The target is a cupin type-2 domain-containing protein from Pseudomonadota, and the starting design is a minibinder of 65 residues. The structures and the outcomes below all come from computation, the outcomes from scores of the modelled interface; nothing here has been tested by experiment.

Target sequence: MAKQATHYIWSDLPSEHLRGSITRRFVTSETVMVGEVKFRKGDTVPRHSHPNEQFTHVISGALKFAFGDEGEQEIVVGAGGIVVIPSGLPHSVEALEDTLEYDIFNPPRQDWIDPASGFLRG

Starting binder sequence: MLTVEDVKEALKEKHMEDYLKDDASIEEYEKDGKTYKAVKDEDGFPIAVAYKDDKGEIKLPNLLP

Computed backbone of the complex, before any changes:
């Protein structure tokens, strides 16, 4: 089959609630996923890791990251900033402001694609 | 069979050890003949769902960015 380009419009994609007021939606190819994630000030993401390498690009607002097994590296990423999170690096997040950011994952987050991830949220 | 111990081991692999508390934070569900275990955060929100796939492997999809 011939390869095709696929055009998406973010506002047409289904948005899913996560913990707190956090919402996300995403687009994926075979090798890369882009997630749009929105936070309200004070939302948190507890410490976790995944094998996917992650770039987090903050468009507006600010996120405070804590990295490592004990949160020993802290970085505040504001609008225009980007952080690169290596595969397997534990991280947690606190939204210092209402924040719009885009995550890039390689490989794609299979857990976000897995239907099981959504059925308990309704 | 998916056990609480299976879920706890998967949580360790993802550095989610803070959820290795009492078994009360892990709830079992059935859907379409499959057994799932939901891992809930301190506010009761299901942050991850564990199950065994068709090959018998333990999967722990989570939503955390």
């Amino acid at each position: 089959m011939a390869k095709q380009a696929t055009h998406y419009i973010w506002s047409d994609l289904p948005s899913e609630h996560l913990r707190g007021s956090i919402t996300r939606r995403f687009v994926t190819s075979e090798t890369v996923m882009v997630g749009e994630v929105k936070f309200r000030k004070g939302d948190t993401v507890p410490r976790h890791s995944h094998p996917n390498e992650q770039f987090t690009h903050v468009i507006s607002g600010a996120l405070k990251f804590a990295f490592g097994d004990e949160g020993e590296q802290e970085i505040v990423v504001g609008a225009g900033g980007i952080v690169v999170i290596p595969s397997g690096l534990p991280h947690s997040v606190e939204a210092l402001e209402d924040t719009l950011e885009y995550d890039i994952f390689n490989p794609p987050r299979q857990d976000w694609i897995d239907p099981a991830s959504g059925f308990l949220r309704g | 069979m998916l056990t609480v111990e299976d879920v706890k081991e998967a949580l360790k692999e993802k550095h989610m050890e803070d959820y290795l508390k009492d078994d009360a934070s892990i709830e079992e569900y059935e859907k379409d003949g499959k057994t799932y275990k939901a891992v809930k955060d301190e506010d009761g929100f299901p942050i991850a769902v564990a199950y065994k796939d068709d090959k018998g492997e333990i999967k722990l999809p989570n939503l955390l960015p």

How does the starting design sit on its target? In the model, its second helix holds Glu17 and Asp18 against the target's Arg47, while Lys14 and His15, just before it, hydrogen-bond to the target's Ser49. In the middle of the chain, the binder's Tyr29, Lys31, Tyr36 and Val49 lie over the target's Phe119, Leu120 and Ala116, and the loop acids Asp41 and Glu42 form salt bridges with the target's Arg19. The C-terminal stretch, from Pro61 to Pro65, runs past the target's Asp111 and Asp114 to a greasier area around Leu18, Val45 and Trp112.

## Trial 1: D41Q/P61R

What's the binding verdict on D41Q/P61R? In the starting design, the binder's loop residue Asp41 forms a salt bridge with the target's Arg19, and Pro61, on the last strand, rests against the target's Asp111 and Asp114.

Prediction: unfavorable, with weaker binding. The model gives no trustworthy placement for this mutant, so its new contacts can't be read. One likely factor is that Gln41 has no charge to pair with Arg19. The starting design remains the current lead.

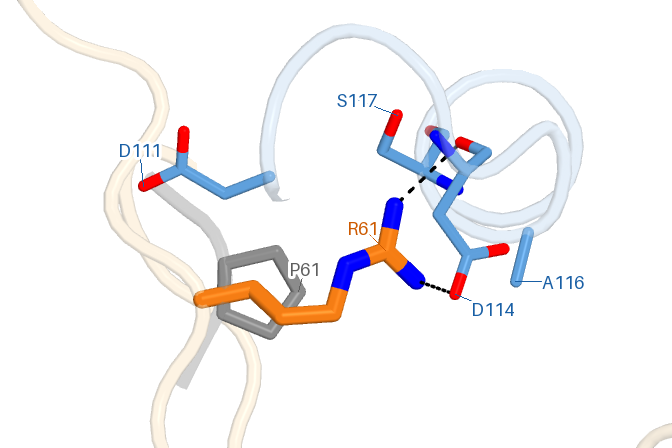
Close-up of P61R, with the old side chain in gray, the new one in orange and the target's Asp111, Asp114, Ala116 and Ser117 in blue. Throughout, dashed lines are the polar contacts of just the one model drawn; only those that persist from model to model count as bonds in the text.

## Trial 2: Y51K/N62G

Evaluate how Y51K/N62G affects this binder compared with the current lead. Tyr51, on the binder's third strand, hydrogen-bonds to the target's Asp114 and packs against Asp114 and Ala116. Asn62, on the last strand, hydrogen-bonds to Arg109 and Asp111.

Prediction: it probably underperforms the lead by a wide margin. No reliable pose emerges, so the new contacts are unknown. Glycine has no side chain to replace the hydrogen bonds of Asn62, which may be part of the loss. The lead is unchanged.

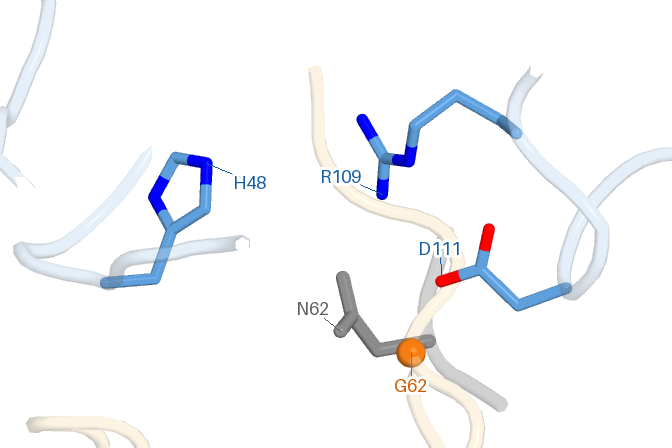
Close-up of N62G, with the target's His48, Arg109 and Asp111.

## Trial 3: D18L/L63K

Is D18L/L63K an upgrade? Asp18, on the binder's second helix, forms a salt bridge with the target's Arg47. Leu63, in the C-terminal loop, packs against the target's Leu18, Ser117 and Arg121.

Prediction: no, a large downgrade. Again the modelled placement is too uncertain to read contacts from. Both substitutions plausibly work against the local charge: one removes an acid facing Arg47, and the other brings a positive lysine toward Arg121. The lead stays as it is.

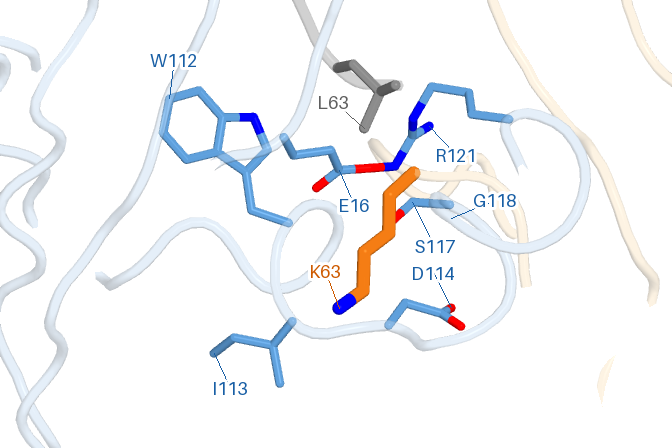
Close-up of L63K, laid onto the earlier design's pose, with the target's Glu16, Trp112, Ile113, Asp114, Ser117, Gly118 and Arg121.

## Trial 4: P61N/L63F

What is the net effect on binding when the current lead is altered to give the P61N/L63F mutant? The same Pro61 packs on the target's Asp111 and Asp114, and the same Leu63 on Leu18, Ser117 and Arg121.

Prediction: a net gain in binding. Asn61 keeps its packing on both aspartates and adds a hydrogen bond to Ser117. Phe63 packs on Ser117, and its backbone hydrogen-bonds to Arg24. A polar side chain beside two acids and a serine is a sensible match, though the two substitutions can't be credited separately. This mutant becomes the current lead.

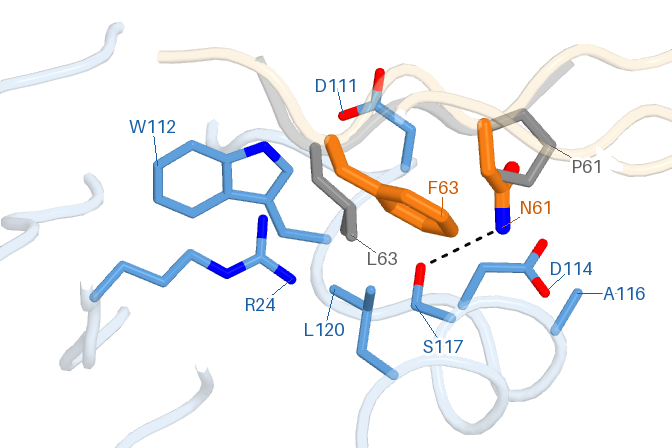
Close-up of P61N and L63F, with the target's Arg24, Asp111, Trp112, Asp114, Ala116, Ser117 and Leu120.

## Trial 5: S25T/Y29I

What's the binding verdict on S25T/Y29I? Both residues are on the binder's first strand. Ser25 has no steady contact with the target, while Tyr29 packs on the target's Phe119.

Prediction: indifferent, with no real change. Thr25 still touches nothing steadily, and Ile29 still packs on Phe119. Isoleucine is nonpolar enough to keep company with a phenylalanine, which fits the flat result. The lead is not replaced.

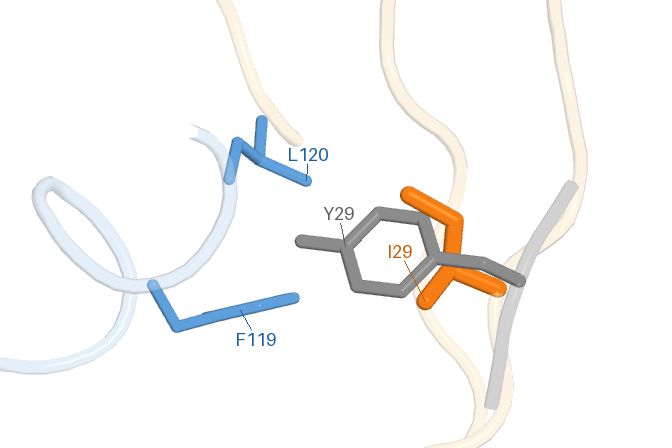
Close-up of Y29I, with the target's Phe119 and Leu120.

## Trial 6: H15W/V49D

Evaluate how H15W/V49D affects this binder compared with the current lead. His15, in a loop, hydrogen-bonds to the target's Ser49 and packs on His48, Ser49 and Pro90. Val49, on the third strand, has no steady contact in the current lead.

Prediction: it probably underperforms the lead. Trp15 spreads over more of the target, reaching Arg47, His48, Ser49, Asp69 and Pro90, but the hydrogen bond to Ser49 is gone. Asp49 only grazes Ser117 and Phe119. A charged side chain next to a phenylalanine is a poor match and may outweigh the wider packing. The lead holds.

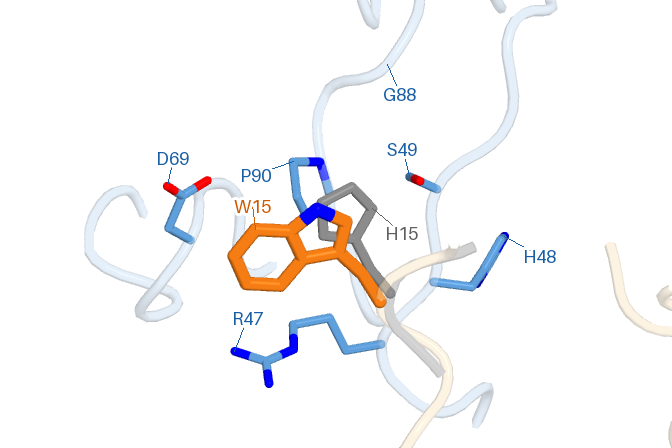
Close-up of H15W, with the target's Arg47, His48, Ser49, Asp69, Gly88 and Pro90.

## Trial 7: S25T/F45M

Is S25T/F45M an upgrade? Ser25 makes no steady contact. Phe45, in a binder loop, packs on the target's Arg19.

Prediction: yes, an upgrade. Met45 packs on His17 as well as Arg19, while Thr25 remains without a steady contact. The flexible, nonpolar methionine may simply fit this spot better. The contacts point to position 45, but the pair is not separated here. The mutant is carried forward as the current lead.

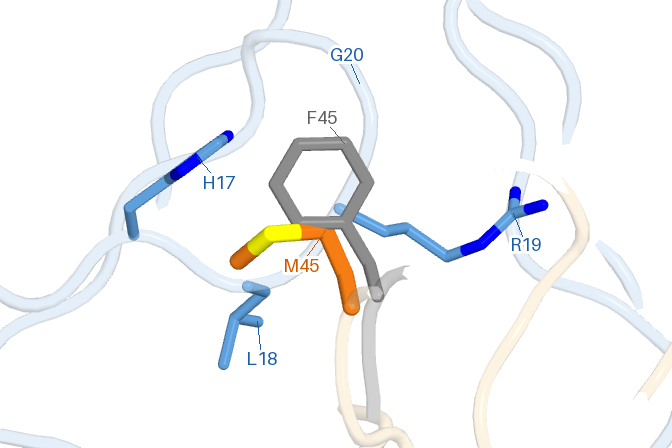
Close-up of F45M, with the target's His17, Leu18, Arg19 and Gly20.

## Trial 8: Y29I/K37Y

What is the net effect on binding when the current lead is altered to give the Y29I/K37Y mutant? Tyr29 packs on the target's Phe119 and Leu120. Lys37, on the binder's second strand, has no steady contact.

Prediction: no net effect. Ile29 now makes only slight contact with Phe119 and Leu120, and Tyr37 touches nothing steadily. The smaller side chain probably reaches less far, yet the thinner contact carries no visible cost. The lead stays in place.

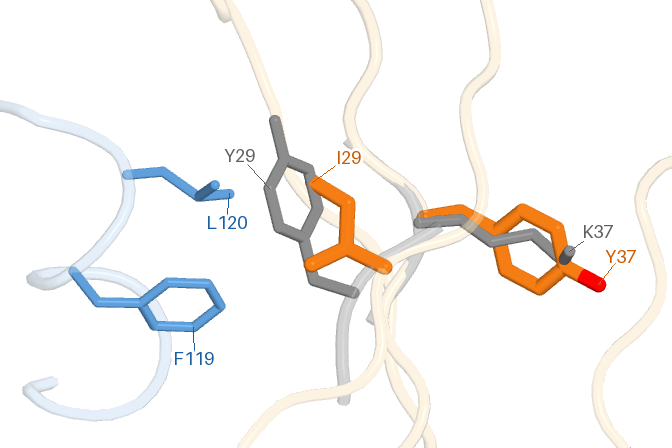
Close-up of Y29I and K37Y, with the target's Phe119 and Leu120.

## Trial 9: Y36I/F63Q

What's the binding verdict on Y36I/F63Q? Tyr36, on the second strand, packs on the target's Ala116 and Phe119. Phe63 packs on Arg121, and its backbone hydrogen-bonds to Arg24 and Trp112.

Prediction: unfavorable, with weaker binding. Ile36 keeps Phe119 but loses Ala116. Gln63 packs on Pro115, hydrogen-bonds to Ser117, and has backbone hydrogen bonds to Asp111 and Trp112. Since position 63 gains polar contacts, the lost aromatic packing is the likelier reason. The lead is kept.

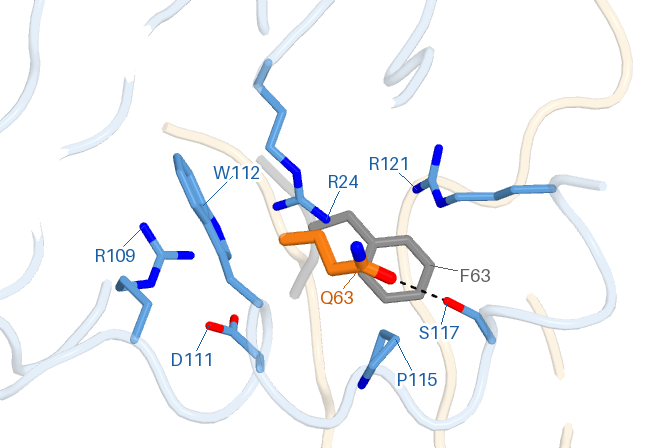
Close-up of F63Q, with the target's Arg24, Arg109, Asp111, Trp112, Pro115, Ser117 and Arg121.

## Trial 10: Y19D/F63K

Evaluate how Y19D/F63K affects this binder compared with the current lead. Tyr19, on the second helix, packs on the target's Pro46. Phe63 packs on Arg121, with backbone hydrogen bonds to Arg24 and Trp112.

Prediction: it probably underperforms the lead, and badly. No dependable pose comes out, so the new contacts stay unknown. A lysine at 63 would place positive charge near Arg24 and Arg121, a likely source of repulsion. The lead doesn't change.

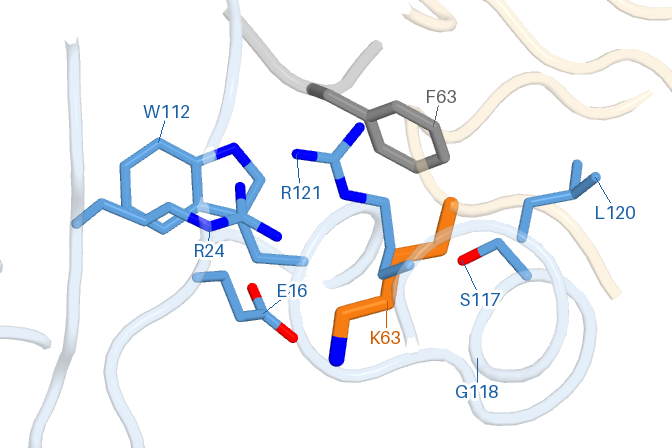
Close-up of F63K, laid onto the earlier design's pose, with the target's Glu16, Arg24, Trp112, Ser117, Gly118, Leu120 and Arg121.

## Trial 11: Y36K/D41K

Is Y36K/D41K an upgrade? Tyr36 packs on the target's Ala116 and Phe119, and Asp41 both packs on Arg19 and forms a salt bridge with it.

Prediction: no, a severe downgrade. Lys36 packs on Ala116 and hydrogen-bonds to its backbone, but leaves Phe119. Lys41 has no steady contact. Swapping an acid for a base opposite Arg19 turns attraction into likely repulsion. The lead survives.

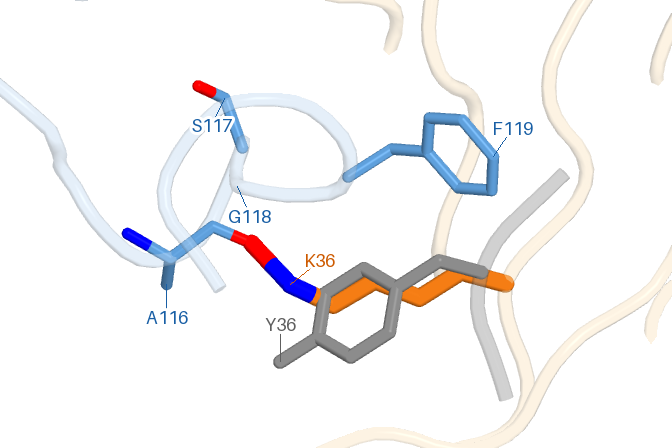
Close-up of Y36K, with the target's Ala116, Ser117, Gly118 and Phe119.

## Trial 12: K14N/Y36R

What is the net effect on binding when the current lead is altered to give the K14N/Y36R mutant? Lys14, on the first helix, hydrogen-bonds to the target's Ser49 through its backbone. Tyr36 packs on Ala116 and Phe119.

Prediction: a net loss in binding. Asn14 keeps the backbone hydrogen bonds to Ser49, while Arg36 packs on Ala116 alone. The contacts therefore point toward position 36, where a charged side chain is probably a poor partner for Phe119. The lead remains.

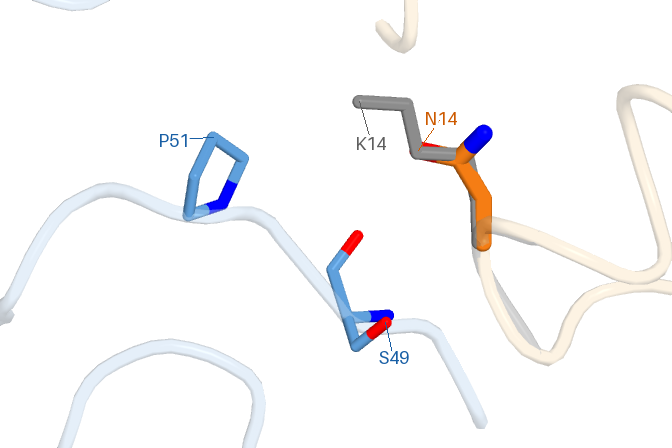
Close-up of K14N, with the target's Ser49 and Pro51.

## Trial 13: K37Y/P46L

What's the binding verdict on K37Y/P46L? Lys37 has no steady contact. Pro46, in a binder loop, has a backbone hydrogen bond to the target's Arg121.

Prediction: favorable, with stronger binding. Leu46 packs on Leu120 and Arg121, whereas Tyr37 still has no steady contact. A larger nonpolar side chain beside Leu120 is a reasonable explanation, though the pair is tested only together. This mutant becomes the current lead.

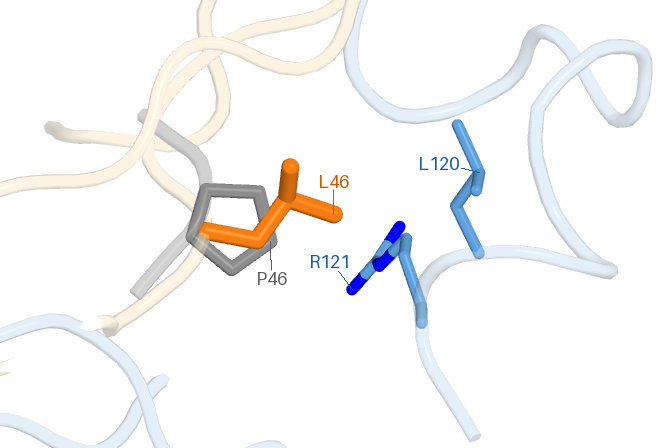
Close-up of P46L, with the target's Leu120 and Arg121.

## Trial 14: E9K/Y29I

Evaluate how E9K/Y29I affects this binder compared with the current lead. Glu9, on the first helix, has no steady contact, and Tyr29 packs on the target's Leu120.

Prediction: it probably underperforms the lead by a large margin. Lys9 touches nothing steadily and Ile29 still packs on Leu120. Elsewhere, Glu42 loses its salt bridge with Arg19 and Tyr19 its packing on His48. The contacts at the two changed positions don't explain so large a drop. The lead stands.

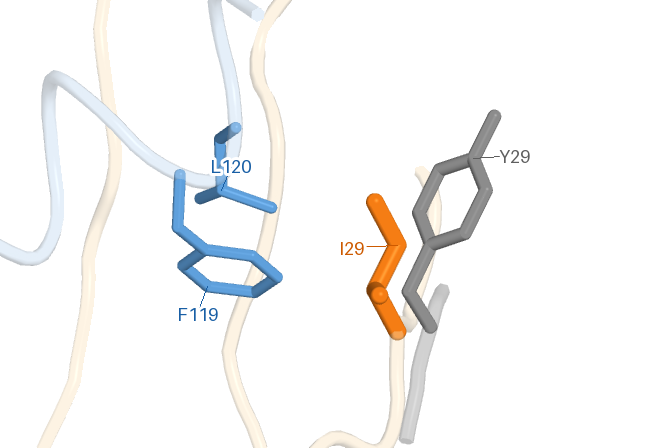
Close-up of Y29I, with the target's Phe119 and Leu120.

## Trial 15: F63D/L64I

Is F63D/L64I an upgrade? Phe63 packs on the target's Arg121, with a backbone hydrogen bond to Arg24. Its loop neighbor Leu64 packs on Leu18, Arg19 and Val45, with a backbone hydrogen bond to Arg109.

Prediction: no, a steep downgrade. The model can't place the mutant with any assurance. Aspartate could in principle attract the nearby arginines, so charge alone is no explanation; losing the large nonpolar ring may matter more. The lead is retained.

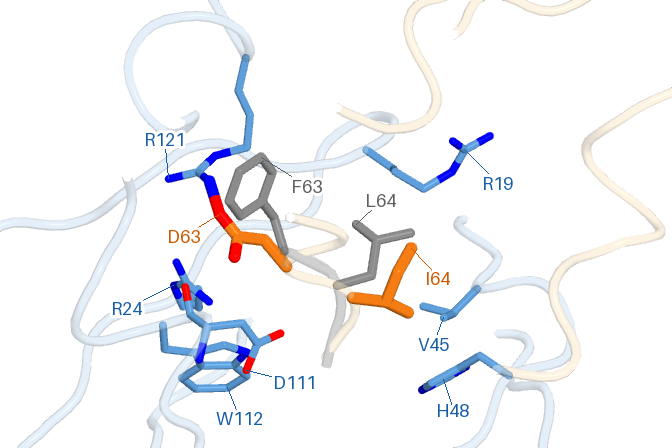
Close-up of F63D and L64I, with the target's Arg19, Arg24, Val45, His48, Asp111, Trp112 and Arg121.

## Trial 16: E17P/N62S

What is the net effect on binding when the current lead is altered to give the E17P/N62S mutant? Glu17, on the second helix, forms a salt bridge with the target's Arg47. Asn62 makes backbone hydrogen bonds to Arg109, Asp111 and Trp112.

Prediction: a heavy net loss in binding. Pro17 has no steady contact, and Ser62 makes only slight contact with Arg109 and Asp111. Proline can't form the salt bridge and tends to disrupt helices, which may also relate to the lost backbone pairing between Lys14 and Ser49. The lead is not displaced.

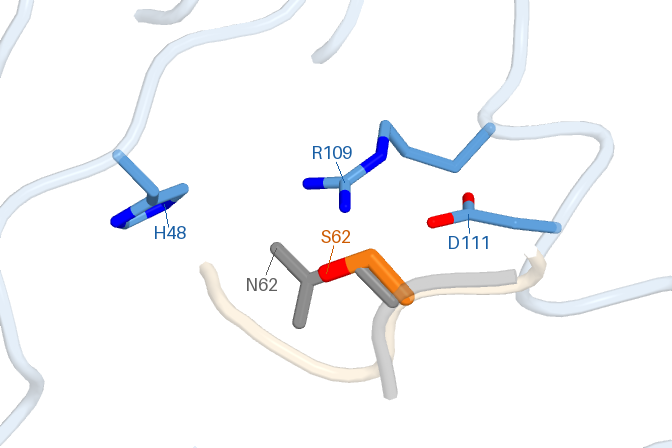
Close-up of N62S, with the target's His48, Arg109 and Asp111.

## The final design

Which design comes out on top? It is the K37Y/P46L mutant from Trial 13, which also carries S25T, F45M, P61N and L63F. It is predicted to bind far better than the starting design, and its modelled pose is confident.

Final binder sequence: MLTVEDVKEALKEKHMEDYLKDDATIEEYEKDGKTYYAVKDEDGMLIAVAYKDDKGEIKLNNFLP

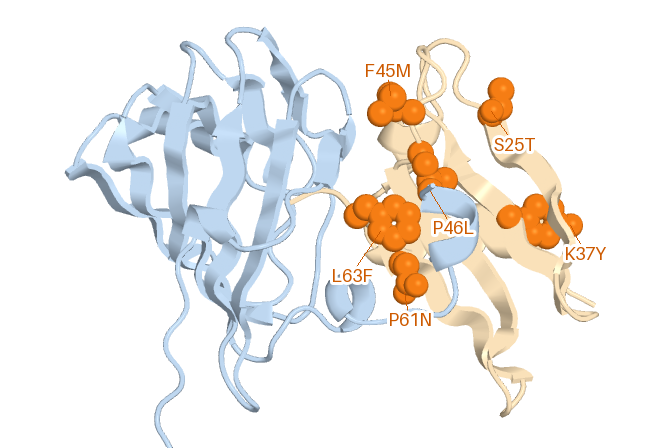
The whole final complex, with the target in pale blue, the binder in pale orange and the side chains that differ from the start as orange spheres.

## What this target wants from a binder

Which positions carry the interface, and what does each need? Every trial changes two residues, so these are leanings in the predictions, not proofs.

Opposite the target's Arg19 and Arg47, the predictions favor acids. Both replacements of Asp41 accompany losses, the heavier one with lysine, and losing Glu17 or Asp18 also coincides with large drops. The final model, however, lacks the Asp18 salt bridge.

Around Phe119 and Leu120, they favor nonpolar and aromatic side chains. Tyr36 looks worth keeping, since isoleucine, lysine and arginine there all come with weaker predicted binding. Leu46 suits its place, and Tyr29 seems replaceable by isoleucine, except in the unexplained trial with E9K.

In the C-terminal stretch, Phe63 is the favored choice: lysine, glutamine and aspartate all appear in losing pairs. Asn61 suits the neighborhood of Asp111 and Asp114, and Asn62 is best left alone, as glycine and serine both accompany large losses. Met45 is favored beside His17 and Arg19.

What should a designer avoid? Chiefly, positive charge facing the target's arginines, charged side chains against Phe119, and proline within the second helix.